# Reviewing a minibinder against a DUF3347 domain-containing protein

The surface covered on this target, a DUF3347 domain-containing protein from Bacteroidaceae, is mostly helical, with hydrophobic patches bordered by lysines and arginines. A 76-residue minibinder lies across it, mainly using its second and third helices.

Target sequence: MKKFGLTLVAALAFSASVLANGVNDSTTVAKWDGSINKAKLSKYLKLTVTQKEEVADICDYFQEQMKTANRSTKNADQKVRNAVYGNLKLMKETLDEKQYAKYVRLMALTLNNKGINVEK

Starting binder sequence: HHHSAAALAGLSPEQQEYYLHMMRQMELNAREMQELARQILEAQASGASEERLESLMEQYMALAALSHLLTEEDAQ

Predicted starting complex, target first:
Amino acid sequence: MKKFGLTLVAALAFSASVLANGVNDSTTVAKWDGSINKAKLSKYLKLTVTQKEEVADICDYFQEQMKTANRSTKNADQKVRNAVYGNLKLMKETLDEKQYAKYVRLMALTLNNKGINVEK
Amino acid sequence: HHHSAAALAGLSPEQQEYYLHMMRQMELNAREMQELARQILEAQASGASEERLESLMEQYMALAALSHLLTEEDAQ
């Protein structure tokens, strides 16, 4: 019993360290193409029917921008930053304050998980 | 405070506001994960009840689940 907990705790500490340090990517991890699960996002934010349509379009646009960034040999980081900026701006215009706060946290967690560092 | 001054160069004030908000949230998320991991280690070392350890683990796993929610990668 206790030895399982110790191993799990060590794994959790490693995972938290990776997220906190932004350590990459030295493994060949496929880049995130910006694909977003619209159904799960809609359920989590409790989107209205009108919001679902608008959010779906915003997600499609973001995916196109992320794919473009992934194909770039120069300025890829800038293109990712622009895609994130545009996504947040459009979502803020569509979502209410409570929904938007949840979205920002969710996107931030996703970027952390994918190892995407928007500050560099 | 040595923030992403170089990354912010060339951005409008509006763009900088969105970036700073996102970067701050990413930092807070990372700190939350680290703090939960630290609390689990302390609870285990101090011989805390299994109920307390399970509660902390649930919080950690819930946060991890949120980090995967948008990208849905379960089916292979």
């Amino acid at each position: 019993m206790k030895k399982f907990g110790l191993t799990l705790v060590a794994a959790l500490a490693f995972s938290a360290s990776v997220l906190a340090n932004g350590v990459n990517d030295s493994t060949t991890v496929a880049k995130w193409d910006g694909s977003i699960n619209k159904a799960k996002l809609s359920k989590y934010l409790k989107l209205t029917v009108t919001q679902k349509e608008e959010v779906a379009d915003i997600c499609d646009y973001f995916q196109e921008q992320m794919k473009t960034a992934n194909r770039s040999t120069k300025n890829a980081d800038q293109k990712v930053r622009n895609a994130v900026y545009g996504n947040l701006k459009l979502m803020k215009e569509t979502l209410d304050e409570k929904q938007y706060a949840k979205y920002v946290r969710l996107m931030a967690l996703t970027l952390n998980n994918k190892g995407i560092n928007v500050e560099k | 405070h040595h923030h992403s001054a170089a990354a912010l160069a060339g951005l409008s004030p509006e763009q900088q506001e969105y970036y700073l908000h996102m970067m701050r949230q990413m930092e807070l998320n990372a700190r939350e994960m680290q703090e939960l991991a630290r609390q689990i280690l302390e609870a285990q070392a101090s011989g805390a009840s299994e109920e307390r350890l399970e509660s902390l683990m649930e919080q950690y796993m819930a946060l991890a689940a949120l980090s995967h929610l948008l990208t849905e990668e379960d089916a292979q």

The binder's second helix runs from target Tyr85 and Leu88 to the stretch between target Val104 and Asn112. Its third helix covers target Lys40, Tyr44, Leu106 and Leu109.

Each design makes one substitution in the current lead, initially the starting binder, and is compared with it. All structures and outcomes are computed predictions, untested by experiment.

## 1. Met57 to Glu

When Met57 to Glu is applied, modelled binding should stay about the same. In the binder's third helix, methionine rests against target Leu8, whereas glutamate meets target Gly5. Binder Tyr19 also picks up target Tyr85. Tolerance of a charge suggests that the hydrophobic contact with Leu8 contributes little. Met57 stays.

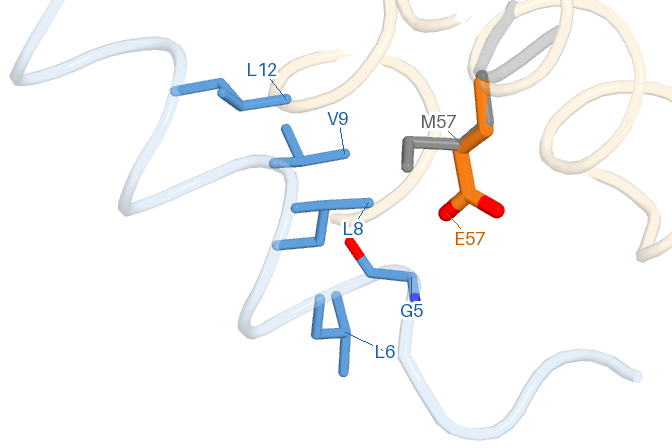
Met57 to Glu, with the old side chain gray, the new one orange, and target Gly5, Leu8, Val9 and Leu12 in blue. Only one of the repeated predictions is pictured each time, with dashes for its possible hydrogen bonds; the description keeps to bonds found in a majority of the models.

## 2. Ser4 to Asn

Predicted binding after Ser4 to Asn is essentially unchanged. Serine sits in a loop near the binder's N terminus and only grazes target Glu119, while asparagine finds no lasting partner. The position seems too peripheral for this exchange to matter, and Ser4 is kept.

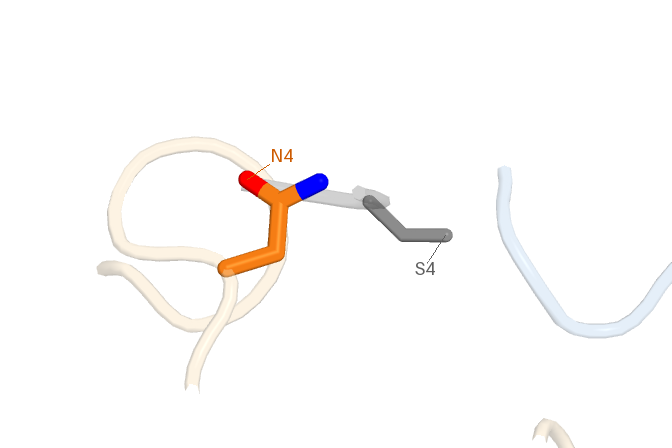
Ser4 to Asn, with the old binder laid onto the new pose and no target residue close enough to draw.

## 3. Ser67 to Ala

Swapping in Ala for Ser67 is expected to leave an equally good binder. Both small side chains lie against target Leu109 from the third helix, and binder Tyr19 again gains target Tyr85. The serine hydroxyl appears dispensable, but removing it brings no advantage, so the current lead stands.

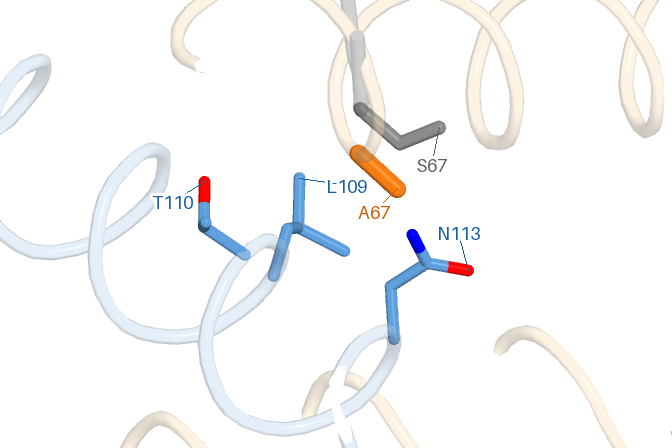
Ser67 to Ala beside target Leu109, Thr110 and Asn113.

## 4. Tyr18 to Met

With Tyr18 changed to Met, the modelled hold on the target should weaken. This second-helix tyrosine touches target Tyr85, Leu88, Lys89 and Lys92, and methionine keeps all but Tyr85. The salt bridge from binder Glu14 to target Lys89 disappears, binder Gln15 leaves target Tyr85, and binder Tyr19 trades target Val118 for Tyr85. A broad, rigid ring probably supports this end of the interface better than a flexible chain. Tyr18 stays.

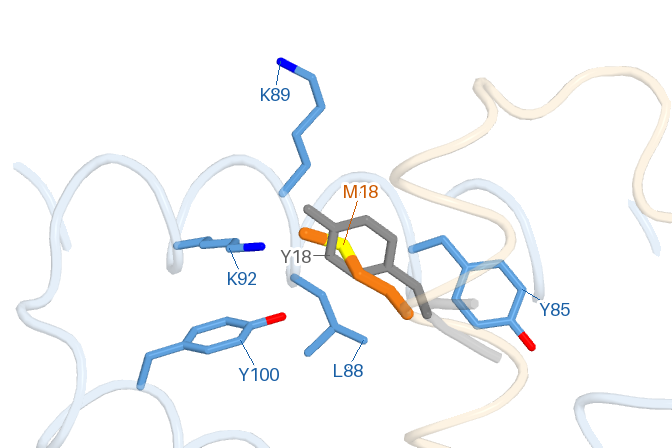
Tyr18 to Met among target Tyr85, Leu88, Lys89 and Lys92.

## 5. Met57 to Gln

Binding after Met57 to Gln is computed to be about the same. Glutamine, polar but similar to methionine in length, keeps target Leu8 and adds target Phe4. Together with the glutamate result, this suggests that the target's N-terminal helix asks little of this position. The substitution is not carried forward.

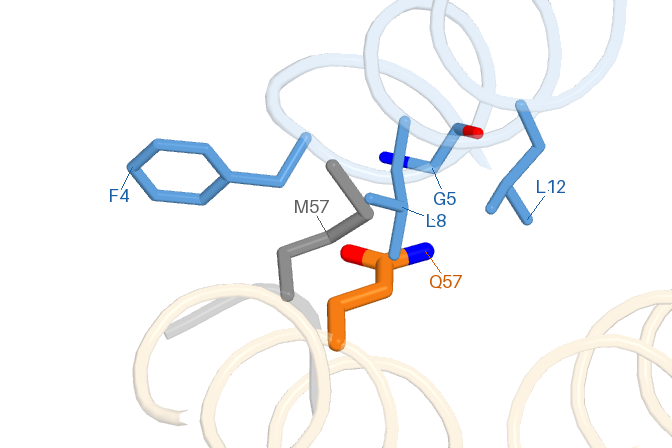
Met57 to Gln near target Phe4, Gly5, Leu8 and Leu12.

## 6. Leu70 to Asp

Swapping in Asp for Leu70 is predicted to leave the binder about as effective. At the end of the third helix, leucine nestles against target Leu41, Leu106 and Met107, and its backbone hydrogen-bonds to that of target Asn37. Aspartate exchanges all of this for a salt bridge with target Lys114.

The pose also shifts. Binder Leu11 and Tyr19 gain target Tyr85, and binder His21 gains target Tyr100, while binder Tyr18, Tyr19 and Met22 lose target Lys92, Val118 and Met107, respectively. The new interactions may offset the lost packing, so the tie need not mean that leucine is idle. Leu70 stays.

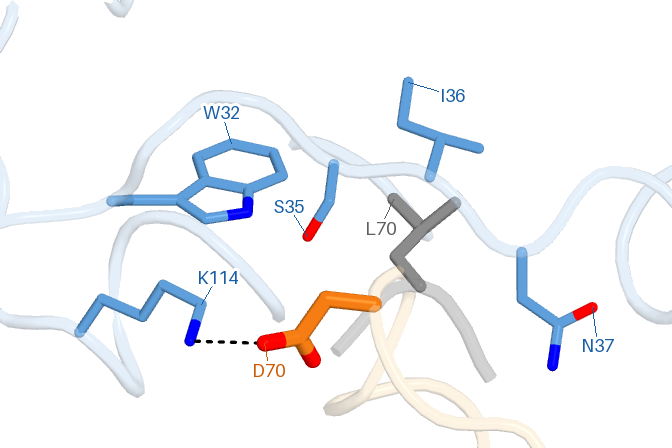
Leu70 to Asp, with the old binder laid onto the new pose, near target Trp32, Ile36, Asn37 and Lys114.

## 7. Leu66 to Phe

When Leu66 to Phe is applied, modelled contact with the target should strengthen. From the third helix, phenylalanine retains target Tyr44, Leu106 and Leu109 and extends to target Arg105. The larger, flat side chain plausibly covers this largely hydrophobic patch more fully. Contacts elsewhere change just as they do in design 6, which brings no gain, so the ring itself is the likelier cause. This design becomes the current lead.

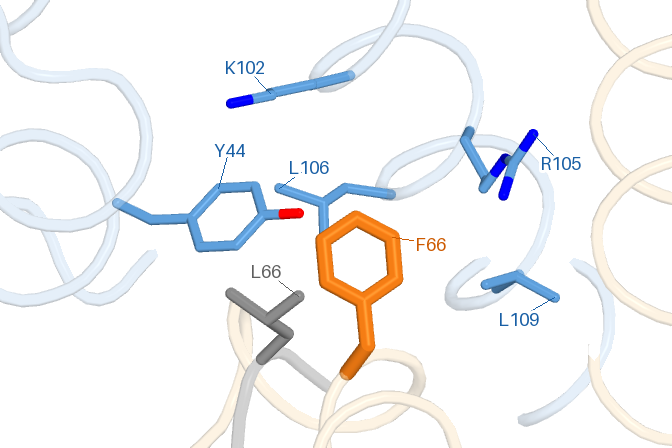
Leu66 to Phe against target Tyr44, Arg105, Leu106 and Leu109.

## 8. Gln25 to Glu

Predicted binding after Gln25 to Glu is about level with the current lead. Both residues lie on target Val104 and Arg105 from the second helix, and the hydrogen bond to Arg105 becomes a salt bridge. Binder Ser67 loses a backbone hydrogen bond to target Asn113. The cost of stripping water from a carboxylate may cancel the benefit of pairing charges. Gln25 is kept.

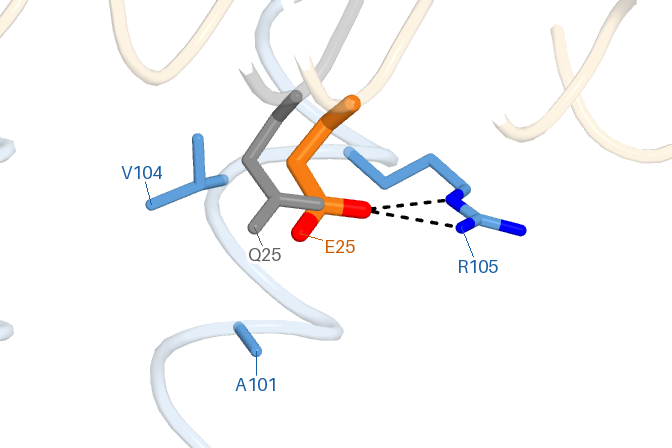
Gln25 to Glu beside target Ala101, Val104 and Arg105.

## 9. Leu69 to Phe

Swapping in Phe for Leu69 is expected to make a stronger binder. One helical turn beyond binder Phe66, the ring meets the same target residues as leucine, Lys40, Tyr44 and Leu106, and a backbone hydrogen bond to Lys40 appears. An aromatic face may fit particularly well between the tyrosine and the lysine's aliphatic stem.

Other adjustments could contribute. Binder Asn29 gains a hydrogen bond to target Arg105, binder Ser67 gives up target Leu109 and rests on target Asn113 instead of hydrogen-bonding to it, and binder Leu70 trades target Leu41 for Ile36. The current lead now carries both Phe66 and Phe69.

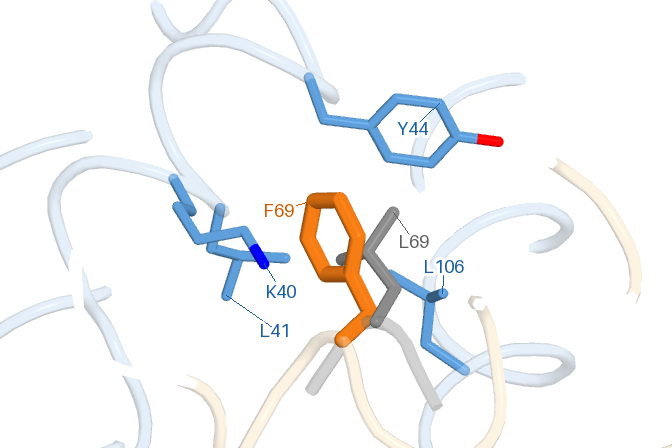
Leu69 to Phe among target Lys40, Leu41, Tyr44 and Leu106.

## 10. Gln25 to Glu with Phe69 present

When Gln25 to Glu is applied to this lead, predicted binding should hold roughly steady. A salt bridge again replaces the hydrogen bond to target Arg105, with local packing preserved, while binder Ile40 loses target Leu12. The charge offers no clear benefit in either background, and Gln25 stays.

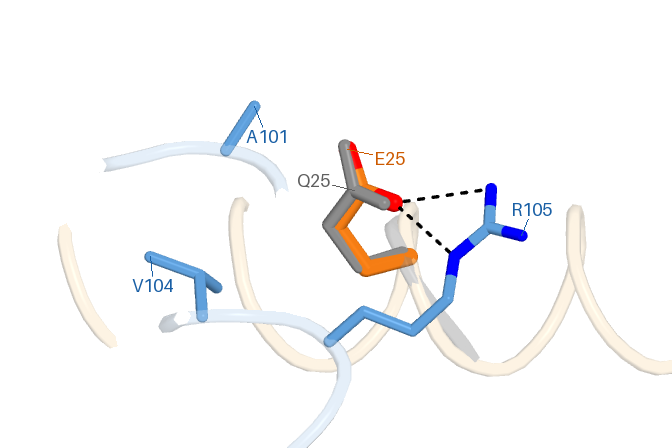
Gln25 to Glu with target Ala101, Val104 and Arg105.

## 11. Thr71 to Ser

Binding after Thr71 to Ser is modelled as much the same. Either residue touches target Trp32 from the tip of the third helix, so threonine's methyl group seems unnecessary. Binder Leu70 gains target Tyr103, binder Met33 loses target Leu19, and binder Phe69 loses its backbone hydrogen bond to target Lys40. That last loss suggests the bond is not the main source of phenylalanine's advantage. Thr71 is kept.

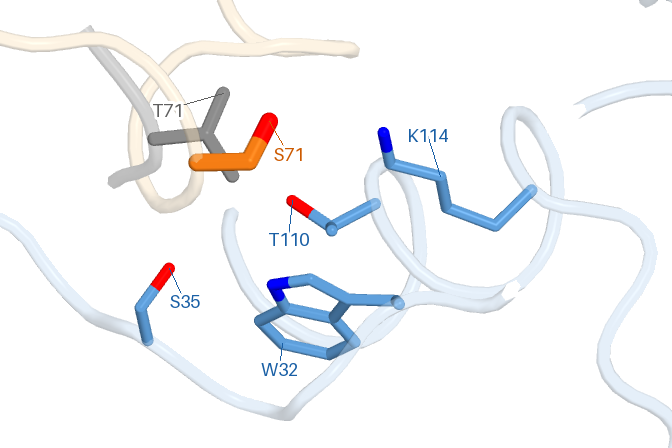
Thr71 to Ser near target Trp32, Ser35, Thr110 and Lys114.

## 12. Phe69 to Val

Swapping in Val for Phe69 is predicted to leave a weaker binder. Valine reaches only target Leu106, giving up target Tyr44 and both the packing and the hydrogen bond at target Lys40. Binder Ser67 regains target Leu109, and binder Ile40 loses target Leu12. The short, branched side chain probably cannot span the patch that the ring covers. Phe69 stays.

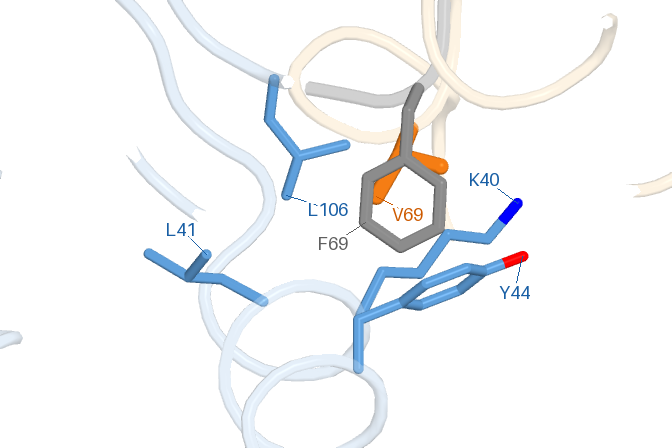
Phe69 to Val beside target Lys40, Leu41, Tyr44 and Leu106.

## 13. Phe69 to Gln

With Phe69 changed to Gln, modelled binding should weaken sharply. Glutamine merely brushes target Asn37, Lys40 and Leu106, and no longer meets target Tyr44. Its polar amide is probably a poor cover for this surface. Binder Met26 also loses target Leu109, binder Asn29 loses its hydrogen bond to target Arg105, and binder Ser67 moves from target Asn113 to Leu109. The current lead is unchanged.

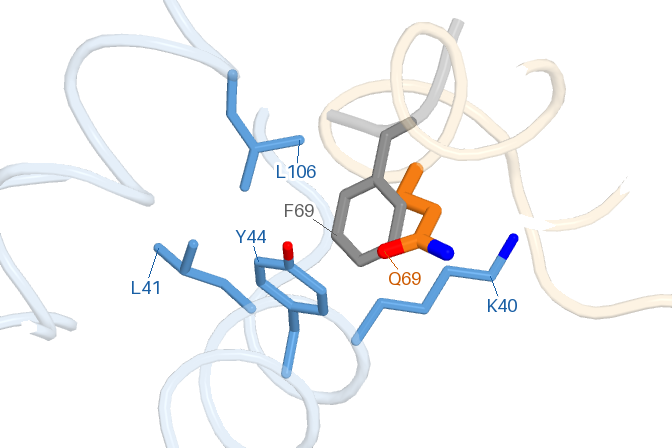
Phe69 to Gln near target Lys40, Leu41, Tyr44 and Leu106.

## 14. Phe69 to Met

Predicted binding after Phe69 to Met is far weaker. Methionine still touches target Lys40, Tyr44 and Leu106, though without the backbone hydrogen bond. Binder Met26, Asn29 and Ser67 change as they do with glutamine, while binder Ala37 and Leu70 gain target Leu12 and Leu41, respectively. Reaching the same neighbours apparently cannot replace the ring's shape and rigidity, although the contacts do not explain why methionine costs more than valine. Phe69 is retained.

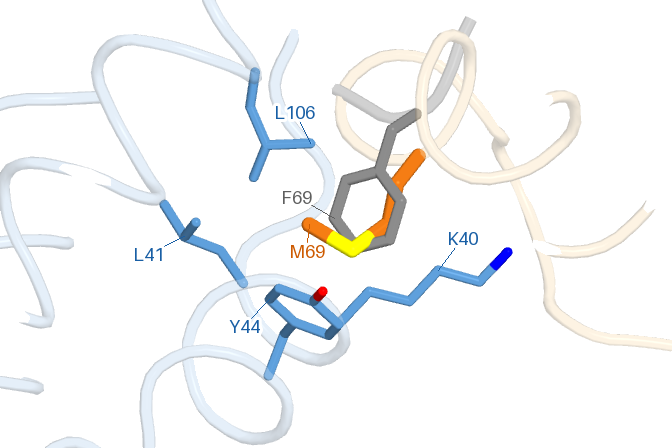
Phe69 to Met with target Lys40, Leu41, Tyr44 and Leu106.

## 15. Met22 to Leu

Swapping in Leu for Met22 is expected to leave a much weaker binder. Methionine extends from the second helix into a hydrophobic pocket formed by target Leu88, Val104, Ala108 and Leu111. Leucine trades Val104 for target Val118.

Binder Leu11 loses target Tyr85 and Glu119, and binder Gln25 loses its hydrogen bond to target Arg105. New packing by binder Tyr18, Met23 and Gln25 does not compensate. Since the two side chains are similar in size and both hydrophobic, leucine's branching is the likely problem. Met22 stays.

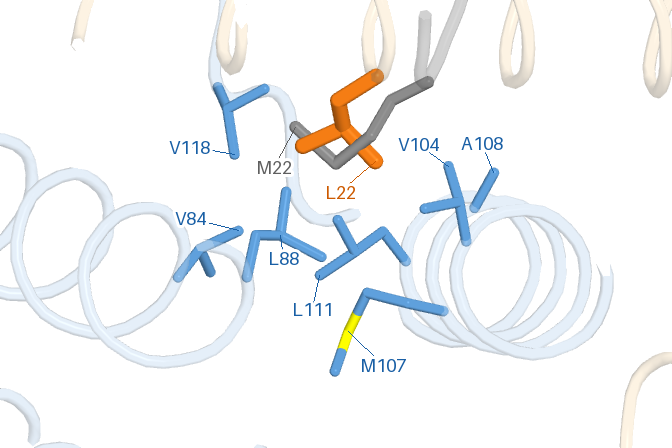
Met22 to Leu among target Leu88, Val104, Ala108, Leu111 and Val118.

## 16. Met22 to Tyr

When Met22 to Tyr is applied, predicted binding should fall steeply. The binder cannot be placed reliably on the target, so there are no new contacts to interpret. A bulky ring with a hydroxyl may not fit where the slender methionine does, which would agree with the leucine result. The current lead keeps Met22.

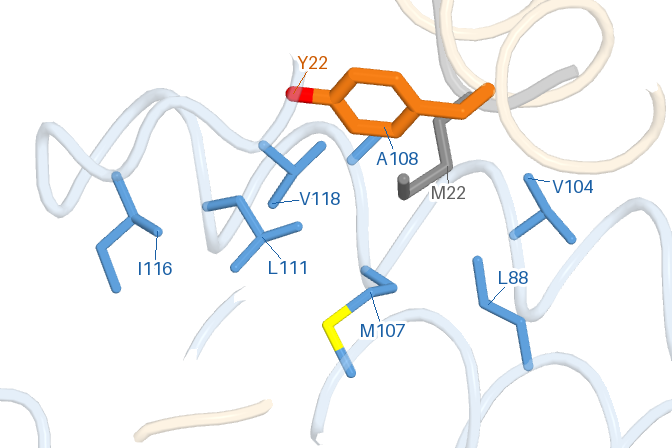
Met22 to Tyr with target Leu88, Val104, Met107, Ala108 and Leu111.

## 17. His21 to Leu

Binding after His21 to Leu is computed to be far weaker. Both residues lie against target Tyr100 and Val104 from the second helix. Nearby, binder Met22 trades target Val104 for Met107, and binder Leu11 loses target Tyr85 and Glu119, while binder Glu14 and Met23 gain packing on target Lys89 and Glu119, respectively. Histidine's flat, polar ring may suit the target tyrosine better, but the contacts do not account for so large a loss. His21 stays.

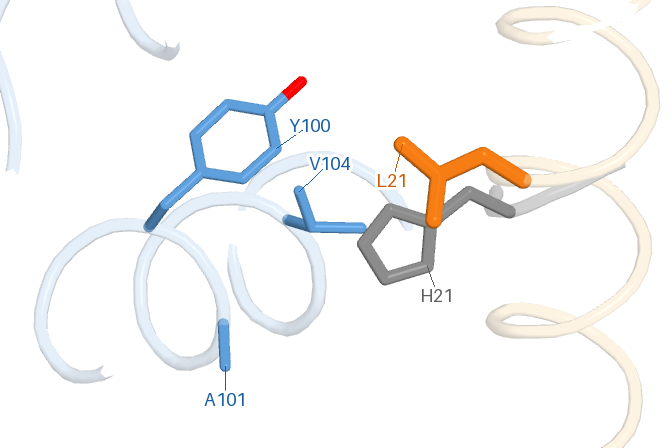
His21 to Leu beside target Tyr100, Ala101 and Val104.

## The best design and what the target favors

Design 9, combining Leu66 to Phe and Leu69 to Phe, is the best overall. It is predicted to bind far better than the starting binder, and its interface is modelled with confidence.

Final sequence: HHHSAAALAGLSPEQQEYYLHMMRQMELNAREMQELARQILEAQASGASEERLESLMEQYMALAAFSHFLTEEDAQ

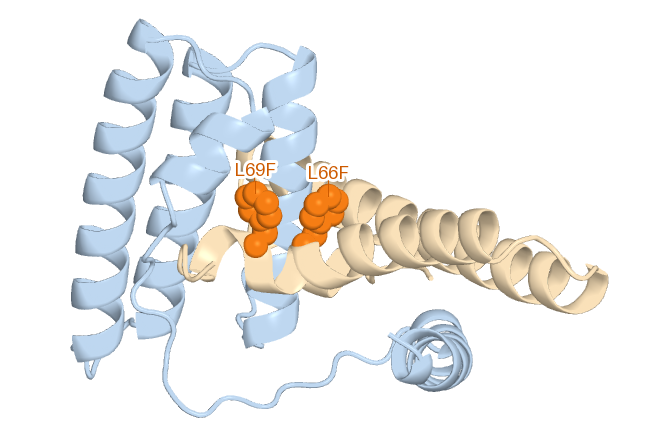
The final complex, with the target pale blue, the binder pale orange and the substituted Phe66 and Phe69 as orange spheres.

The predictions favor phenylalanine at binder positions 66 and 69, together covering target Lys40, Tyr44, Arg105, Leu106 and Leu109. On the binder's second helix, they favor an unbranched methionine at 22 in the pocket around target Leu88 and Ala108, histidine at 21 against target Tyr100, and tyrosine at 18 beside target Tyr85. Salt bridges from binder Glu14, Glu32 and Glu72 to target Lys89, Arg105 and Lys40, respectively, border this packing, though no design tests them directly.

Binder positions 4, 25, 57, 67 and 71 accept the substitutions tried without predicted gain, and position 70 accepts aspartate with a shifted pose. Neither added salt bridge, from 25 or from 70, improves modelled binding. The substitutions to avoid are Met at 18, Leu at 21, Leu or Tyr at 22, and Val, Gln or Met at 69. At these positions the predictions favor a particular side-chain shape, and hydrophobicity alone is not enough.